# Tuning a minibinder against a GreA/GreB family elongation factor

The landmark of this site is a loop phenylalanine, around which the starting binder gathers hydrophobic side chains. It belongs to a GreA/GreB family elongation factor from Verrucomicrobium, targeted here by a 78-residue minibinder.

Target: MKSSPLFAISQSDLHTLRTFLEHDDAFNPLDARERGLLVDRLREAKVVDDESKDGLSVAGLQTLVQVEDLSTSPPDRFDFTLVLPHEANFEDDQISILSPLGAAVFGRAAGTQVAMDSPTGTRRLQLLAVFKKAAIH

Starting binder: SREEVLRRVLERARELFKERAREEGTIDLSKYDREWVINFMYERGPSFVKEDMTEEEIDEFAERIMKKLLRRARELEQ

Predicted complex (target, then binder):
Amino acid sequence: MKSSPLFAISQSDLHTLRTFLEHDDAFNPLDARERGLLVDRLREAKVVDDESKDGLSVAGLQTLVQVEDLSTSPPDRFDFTLVLPHEANFEDDQISILSPLGAAVFGRAAGTQVAMDSPTGTRRLQLLAVFKKAAIH
Amino acid sequence: SREEVLRRVLERARELFKERAREEGTIDLSKYDREWVINFMYERGPSFVKEDMTEEEIDEFAERIMKKLLRRARELEQ
Repeated sequence: MKSSPLFAISQSDLHTLRTFLEHDDAFNPLDARERGLLVDRLREAKVVDDESKDGLSVAGLQTLVQVEDLSTSPPDRFDFTLVLPHEANFEDDQISILSPLGAAVFGRAAGTQVAMDSPTGTRRLQLLAVFKKAAIH
Repeated sequence: SREEVLRRVLERARELFKERAREEGTIDLSKYDREWVINFMYERGPSFVKEDMTEEEIDEFAERIMKKLLRRARELEQ
């Protein structure tokens, strides 16, 4: 029997996501499954310092995530940035953490393999790298 | 339903992709079947779809999807 997947979340992301989940604005009931998964992950995740080695390697908000889809031949490599739903931008590959892709990778570390269910079957994605985007004010 | 709208958008985008790929003549459409299109867009598309999108909105989003499909297919051909 395999244990539950290890999830990690930075302290800043935990704060942001708790605030996000308290608001009802822009709620989309079709995201209910992914929202439930997010809530469960926040309860179980290891909280890490933002600038720790673990914090810098985990797929979190405003991180550039590089993946390889092992379900294609040849494997398909692509990257995207994880964001809150209202920040999503299709053309710029800014992907909501409540999307299927976002939900699959959020809280997982570079170097791990994740599964994502899709209409055509379960897909296997290798997380190649995670880069934290610097905030500028 | 939102699922119905997503299916309509994806099917329209697939139709557009096939038309444009045929016009280019450099993309092997047998590599980019219905399953590939669904998987590519399922990763990215569902969060941008609303339950009550108009036909015009569906067409507009389908064209945006088609452009990304063409770009991706060109990258994979290299």

All structures and mutation effects here come from computational prediction, not measurement. Each candidate is built on the best design so far, called the parent.

## 1. E35D and F40R

In binder helix 2, E35 rests against target T120, while F40 has no steady partner. Versus the parent, the pair is predicted to bind about equally well. D35 keeps the contact, and R40 forms salt bridges with target D69 and D76, but lies near target R123, whose like charge may cancel the gain. Neither mutation is kept.

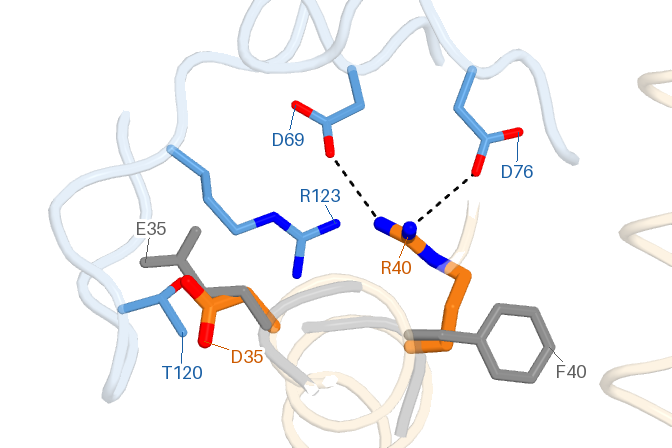
F40R and E35D with target D69, D76, T120 and R123, showing old side chains in gray, new ones in orange and target residues in blue. Here and below, any dashes link polar atoms that lie close in one sampled model; the text follows the consensus of the predictions, so the two can differ.

## 2. I65V

Binder I65, in helix 3, packs against target F90, the landmark phenylalanine. The predicted effect of trimming it is neutral for binding. Valine still reaches the ring, so the extra methyl group seems dispensable here. The parent stays.

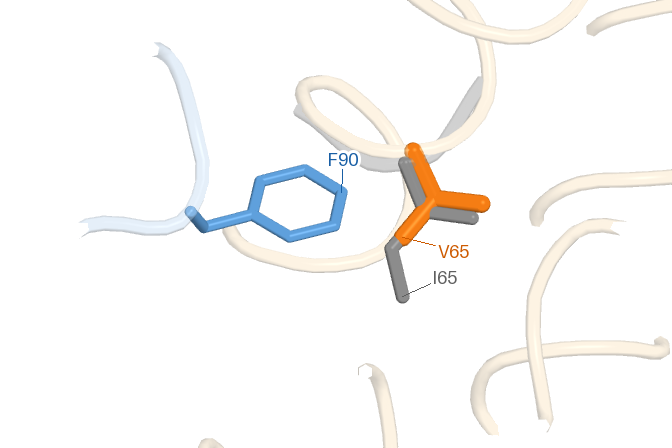
I65V beside target F90.

## 3. E43K

Binder E43, in helix 2, touches target F78 and L101 and pairs with R123, while sitting close to the target's acidic D69. Looking at E43K, the computed binding verdict is strongly favorable.

K43 forms salt bridges with target D69 and D76 and contacts M116. Target R123 now pairs with binder E35, and binder W36 gains a hydrogen bond to the target's P74 backbone. The likely explanation is that repulsion becomes attraction while the arginine still finds a partner. This candidate becomes the parent.

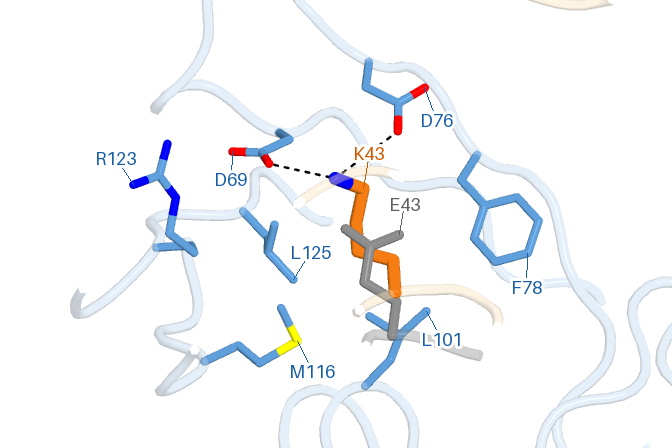
E43K among target D69, D76, F78, M116 and R123.

## 4. F40R and I65V

Binder F40 now leans on target D76, and binder I65 on target F90. For binding to the target, this combination is predicted to be very harmful. R40 pairs with D76 and V65 holds its contact, but binder E35 loses target T120 and R123. Since I65V was tolerated alone, I suspect R40, whose charge may be excessive now that K43 is nearby. Both are dropped.

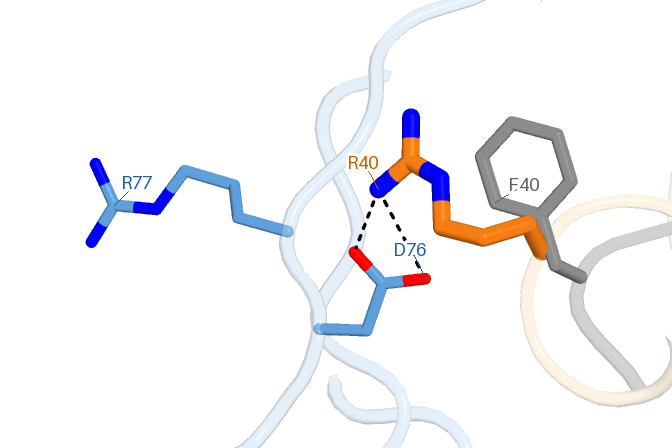
F40R near target D76 and R77.

## 5. W36R and N39D

In helix 2, binder W36 lies against target T72 and P74, and binder N39 hydrogen-bonds to target S118, T120 and R123. Carrying both mutations, the binder is impaired in predicted binding.

R36 bonds to the target's S73 backbone without reproducing the tryptophan's packing. D39 pairs with target R123 and keeps T120 but loses S118. Losing the broad ring may outweigh the new salt bridge, though either mutation could be responsible. The parent stands.

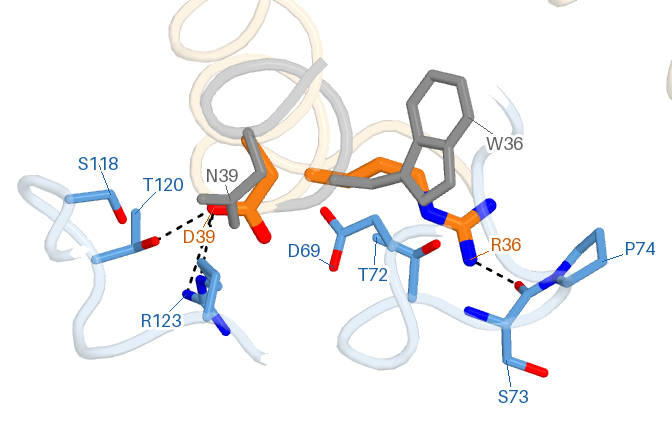
N39D and W36R with target T72, S73, P74, S118, T120 and R123.

## 6. K43A and S47N

Binder K43 bridges target D69 and D76, while binder loop residue S47 only grazes target I95, S96 and S99. Versus the parent, this candidate is expected to bind far worse. A43 touches target F78, and N47 contacts target S99 and the L98 backbone. These probably cannot repay the lost salt bridges, and neither mutation is kept.

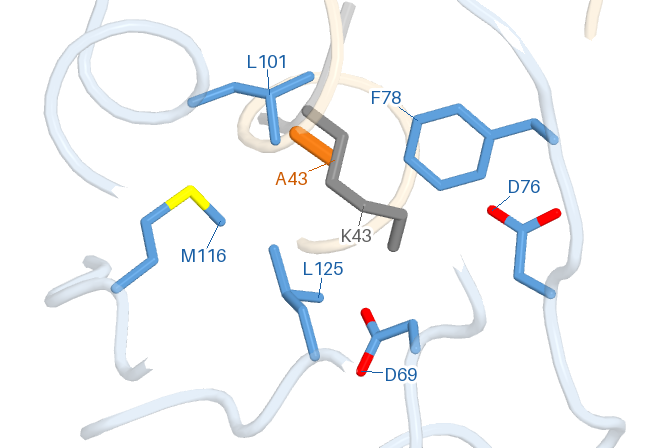
K43A facing target D69, D76 and F78.

## 7. I38Q and L76A

Binder I38, in helix 2, contacts target P119 and T120; binder L76, in helix 3, contacts target P74. The predicted effect is favorable for binding.

Q38 keeps only T120, and A76 has no steady contact. Meanwhile, binder K31, W36 and R72 gain contacts with target P74, D76 and the P75 backbone, respectively. Removing leucine may let that stretch settle closer, or glutamine may better suit a polar edge, but their contributions are not separated. Both mutations join E43K in the new parent.

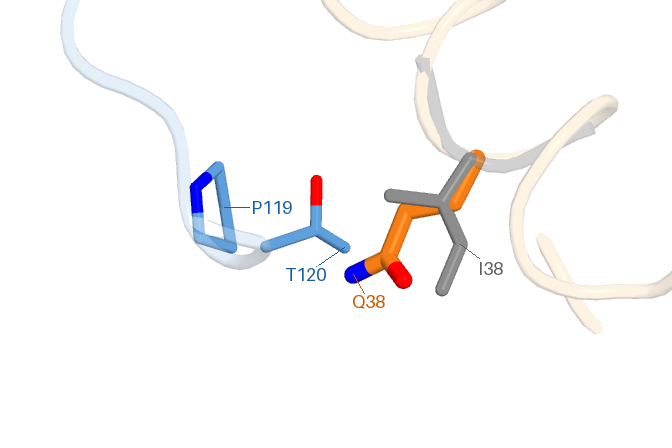
I38Q beside target P119 and T120.

## 8. E35Q

Binder E35 touches target T120 and forms a salt bridge with target R123. Looking at E35Q, the modelled binding verdict is neutral. Glutamine retains the packing and gives up the salt bridge, suggesting that this charge pair adds little. The parent keeps E35.

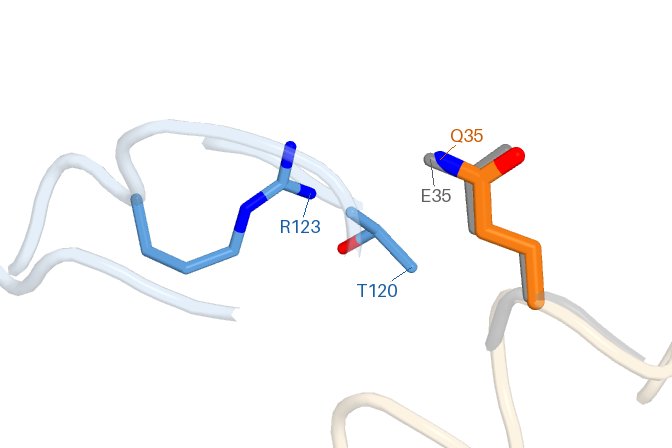
E35Q with target T120 and R123.

## 9. F40Y and F48Y

Binder F40 now just brushes target D76, and binder loop residue F48 sits on target A88, N89 and F90. For binding, adding these hydroxyl groups is predicted to be very harmful.

Y48 gains hydrogen bonds to the target backbone at N89 and Q94, and Y40 remains marginal. However, binder E35 loses target T120 and R123, and binder W36 loses target T72. The local gains may come at the expense of how helix 2 sits. Both mutations are discarded.

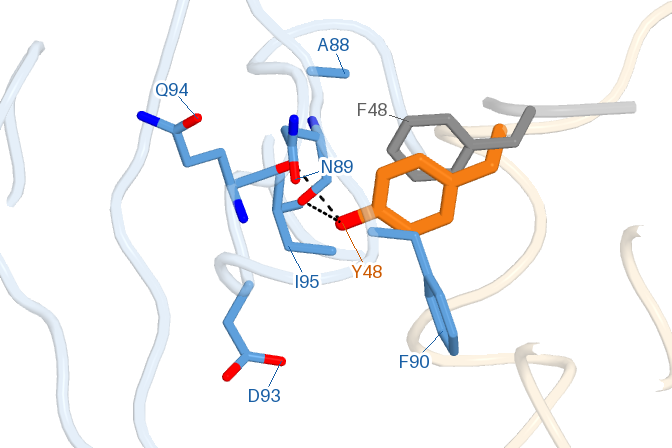
F48Y against target A88, N89, F90, Q94 and I95.

## 10. Y32M and V49L

These binder loop positions are peripheral: Y32 skims target P74, and V49 skims target L30. Carrying both mutations, the binder is severely impaired in computed binding. M32 makes no steady contact, L49 makes a backbone hydrogen bond with target N28, and binder K31 and W36 lose their packing on target P74. The original residues may help position their neighbors, and the parent retains both.

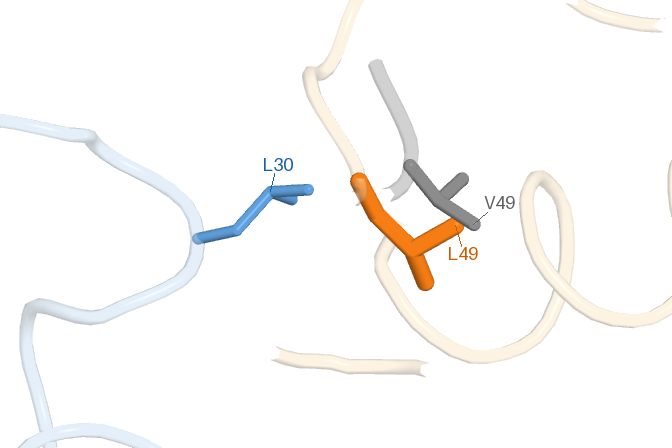
V49L near target L30.

## 11. Q38I and K43E

This candidate restores two starting residues, replacing binder Q38, which touches target T120, and binder K43, which pairs with target D69 and D76. Versus the parent, it is predicted to bind far worse. I38 contacts target P119, and E43 turns to target R123, leaving the aspartates. Candidate 3 suggests that the charge reversal accounts for much of the loss. The parent stays.

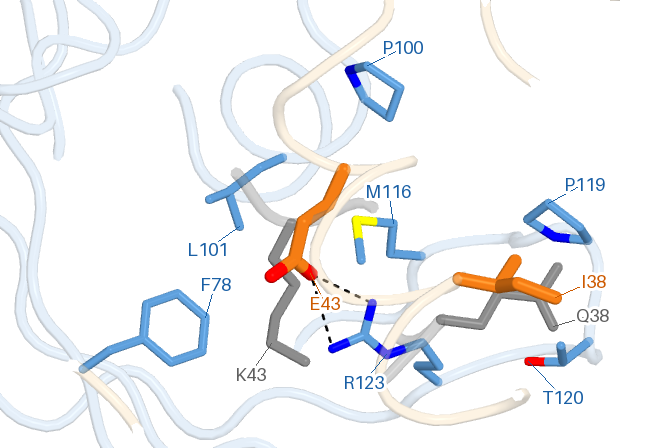
K43E and Q38I with target M116, P119, T120 and R123.

## 12. Y42W and R72Y

Binder Y42, in helix 2, nestles among target P100, M116, S118 and P119. Binder R72, in helix 3, engages target D76 and the P75 backbone. The computed effect is neutral for binding.

W42 keeps that packing and bonds to the target's D117 backbone, while Y72 hydrogen-bonds to target D76 and the R77 backbone. Both may be fair substitutes, or a gain may mask a loss. Neither is carried forward.

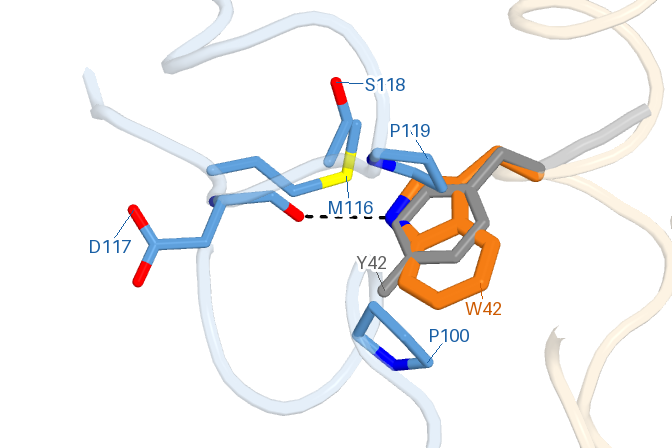
Y42W among target P100, M116, D117, S118 and P119.

## 13. R44T

Binder R44, in helix 2, pairs with target D76 and lies against target F78. Looking at R44T, the predicted binding verdict is strongly unfavorable. Threonine touches target I95 instead, and the binder shifts on the target. A short, neutral side chain apparently cannot replace arginine's reach and charge, so R44 stays.

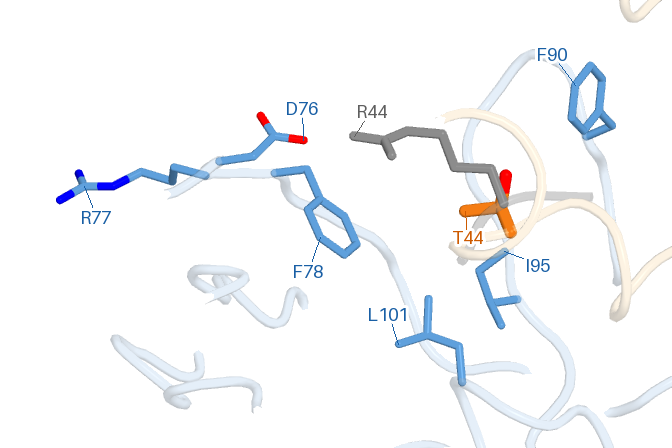
R44T with target D76, F78 and I95.

## 14. F40V

Binder F40 makes only glancing contact with target D76. For binding, F40V is predicted to be very harmful. Valine has no steady target contact, and binder W36 loses target T72 and its bond to the P74 backbone. Position 40's own contacts do not explain so large a drop; in this parent, the ring may brace W36, a helical turn away. F40 is retained.

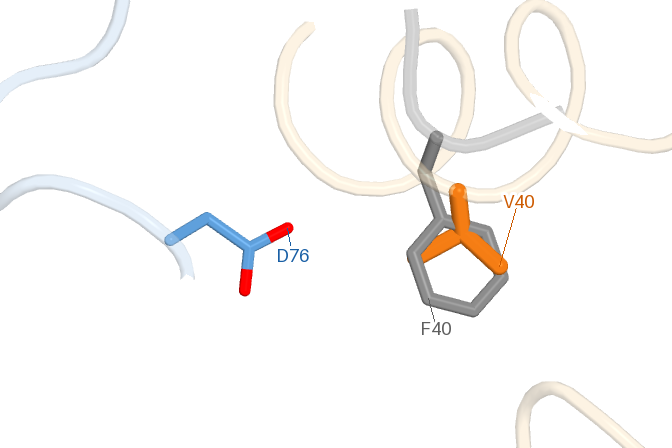
F40V near target D76.

## 15. K43H and P46H

Binder K43 pairs with target D69 and D76, and binder loop residue P46 rests on target P100. Carrying both histidines, the binder is greatly impaired in modelled binding.

H43 hydrogen-bonds to D69 but forms no salt bridge, while H46 still touches P100. Mostly uncharged at neutral pH, histidine is probably a poor substitute for lysine, and losing proline may also loosen the loop. Neither is kept.

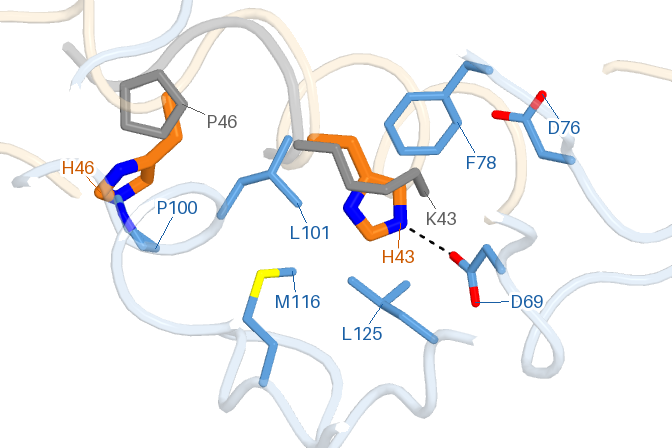
K43H and P46H with target D69, D76, F78, P100 and M116.

## 16. R2W

Binder R2, in helix 1, packs against target L30, bonds to its backbone and pairs with target D31. Versus the parent, R2W is expected to bind worse. Tryptophan spreads over target N28, P29 and L30, but the added packing seems not to replace the polar interactions. The parent keeps R2.

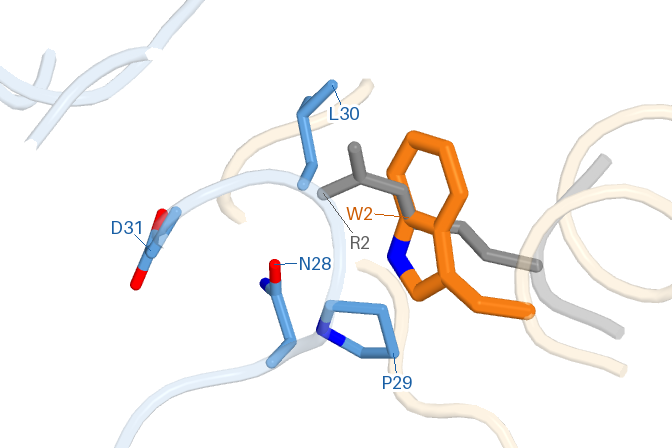
R2W alongside target N28, P29, L30 and D31.

## 17. K31N and F40V

Binder loop residue K31 lies on target P74, and binder F40 lightly touches target D76. The predicted effect is strongly unfavorable for binding. N31 only skims target S73 and P74, V40 hardly reaches D76, and binder R2 loses target L30 and D31. F40V alone already gave a large drop, so the role of K31N is unclear. Both are dropped.

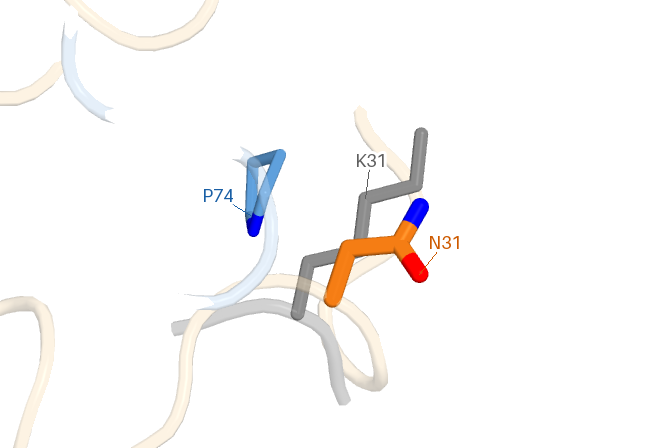
K31N beside target P74.

## What this target wants from a binder

The best design is candidate 7, carrying E43K, I38Q and L76A. It is predicted to bind far better than the start, with a confidently modelled interface.

Final binder: SREEVLRRVLERARELFKERAREEGTIDLSKYDREWVQNFMYKRGPSFVKEDMTEEEIDEFAERIMKKLLRRAREAEQ

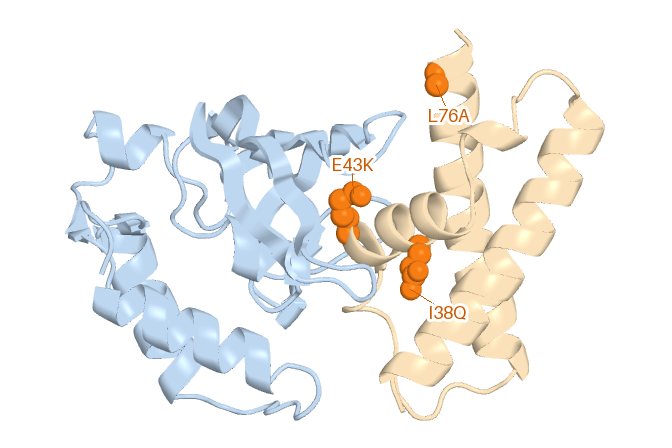
The final complex, with the target in pale blue, the binder in pale orange and the side chains changed by E43K, I38Q and L76A as orange spheres.

Above all, the predictions favor long, positive side chains at binder positions 43 and 44, facing the target's acidic D69 and D76 patch. They also favor arginine over tryptophan at binder position 2, near target D31, and Q38 with A76 as a pair.

In the favored model, binder F48, F61 and I65 surround target F90, flanked by binder R64 and K68 pairing with target E91 and D93. Binder W36 covers the target's P74 loop, and an aromatic at binder position 42 meets target P100 and P119. Binder F40 is preferred despite its sparse contact, whereas positions 35 and 65 tolerated conservative changes.

The predictions argue against acidic or neutral residues at binder position 43, shortening R44 or F40, and accepting new local hydrogen bonds at the cost of contacts along helix 2.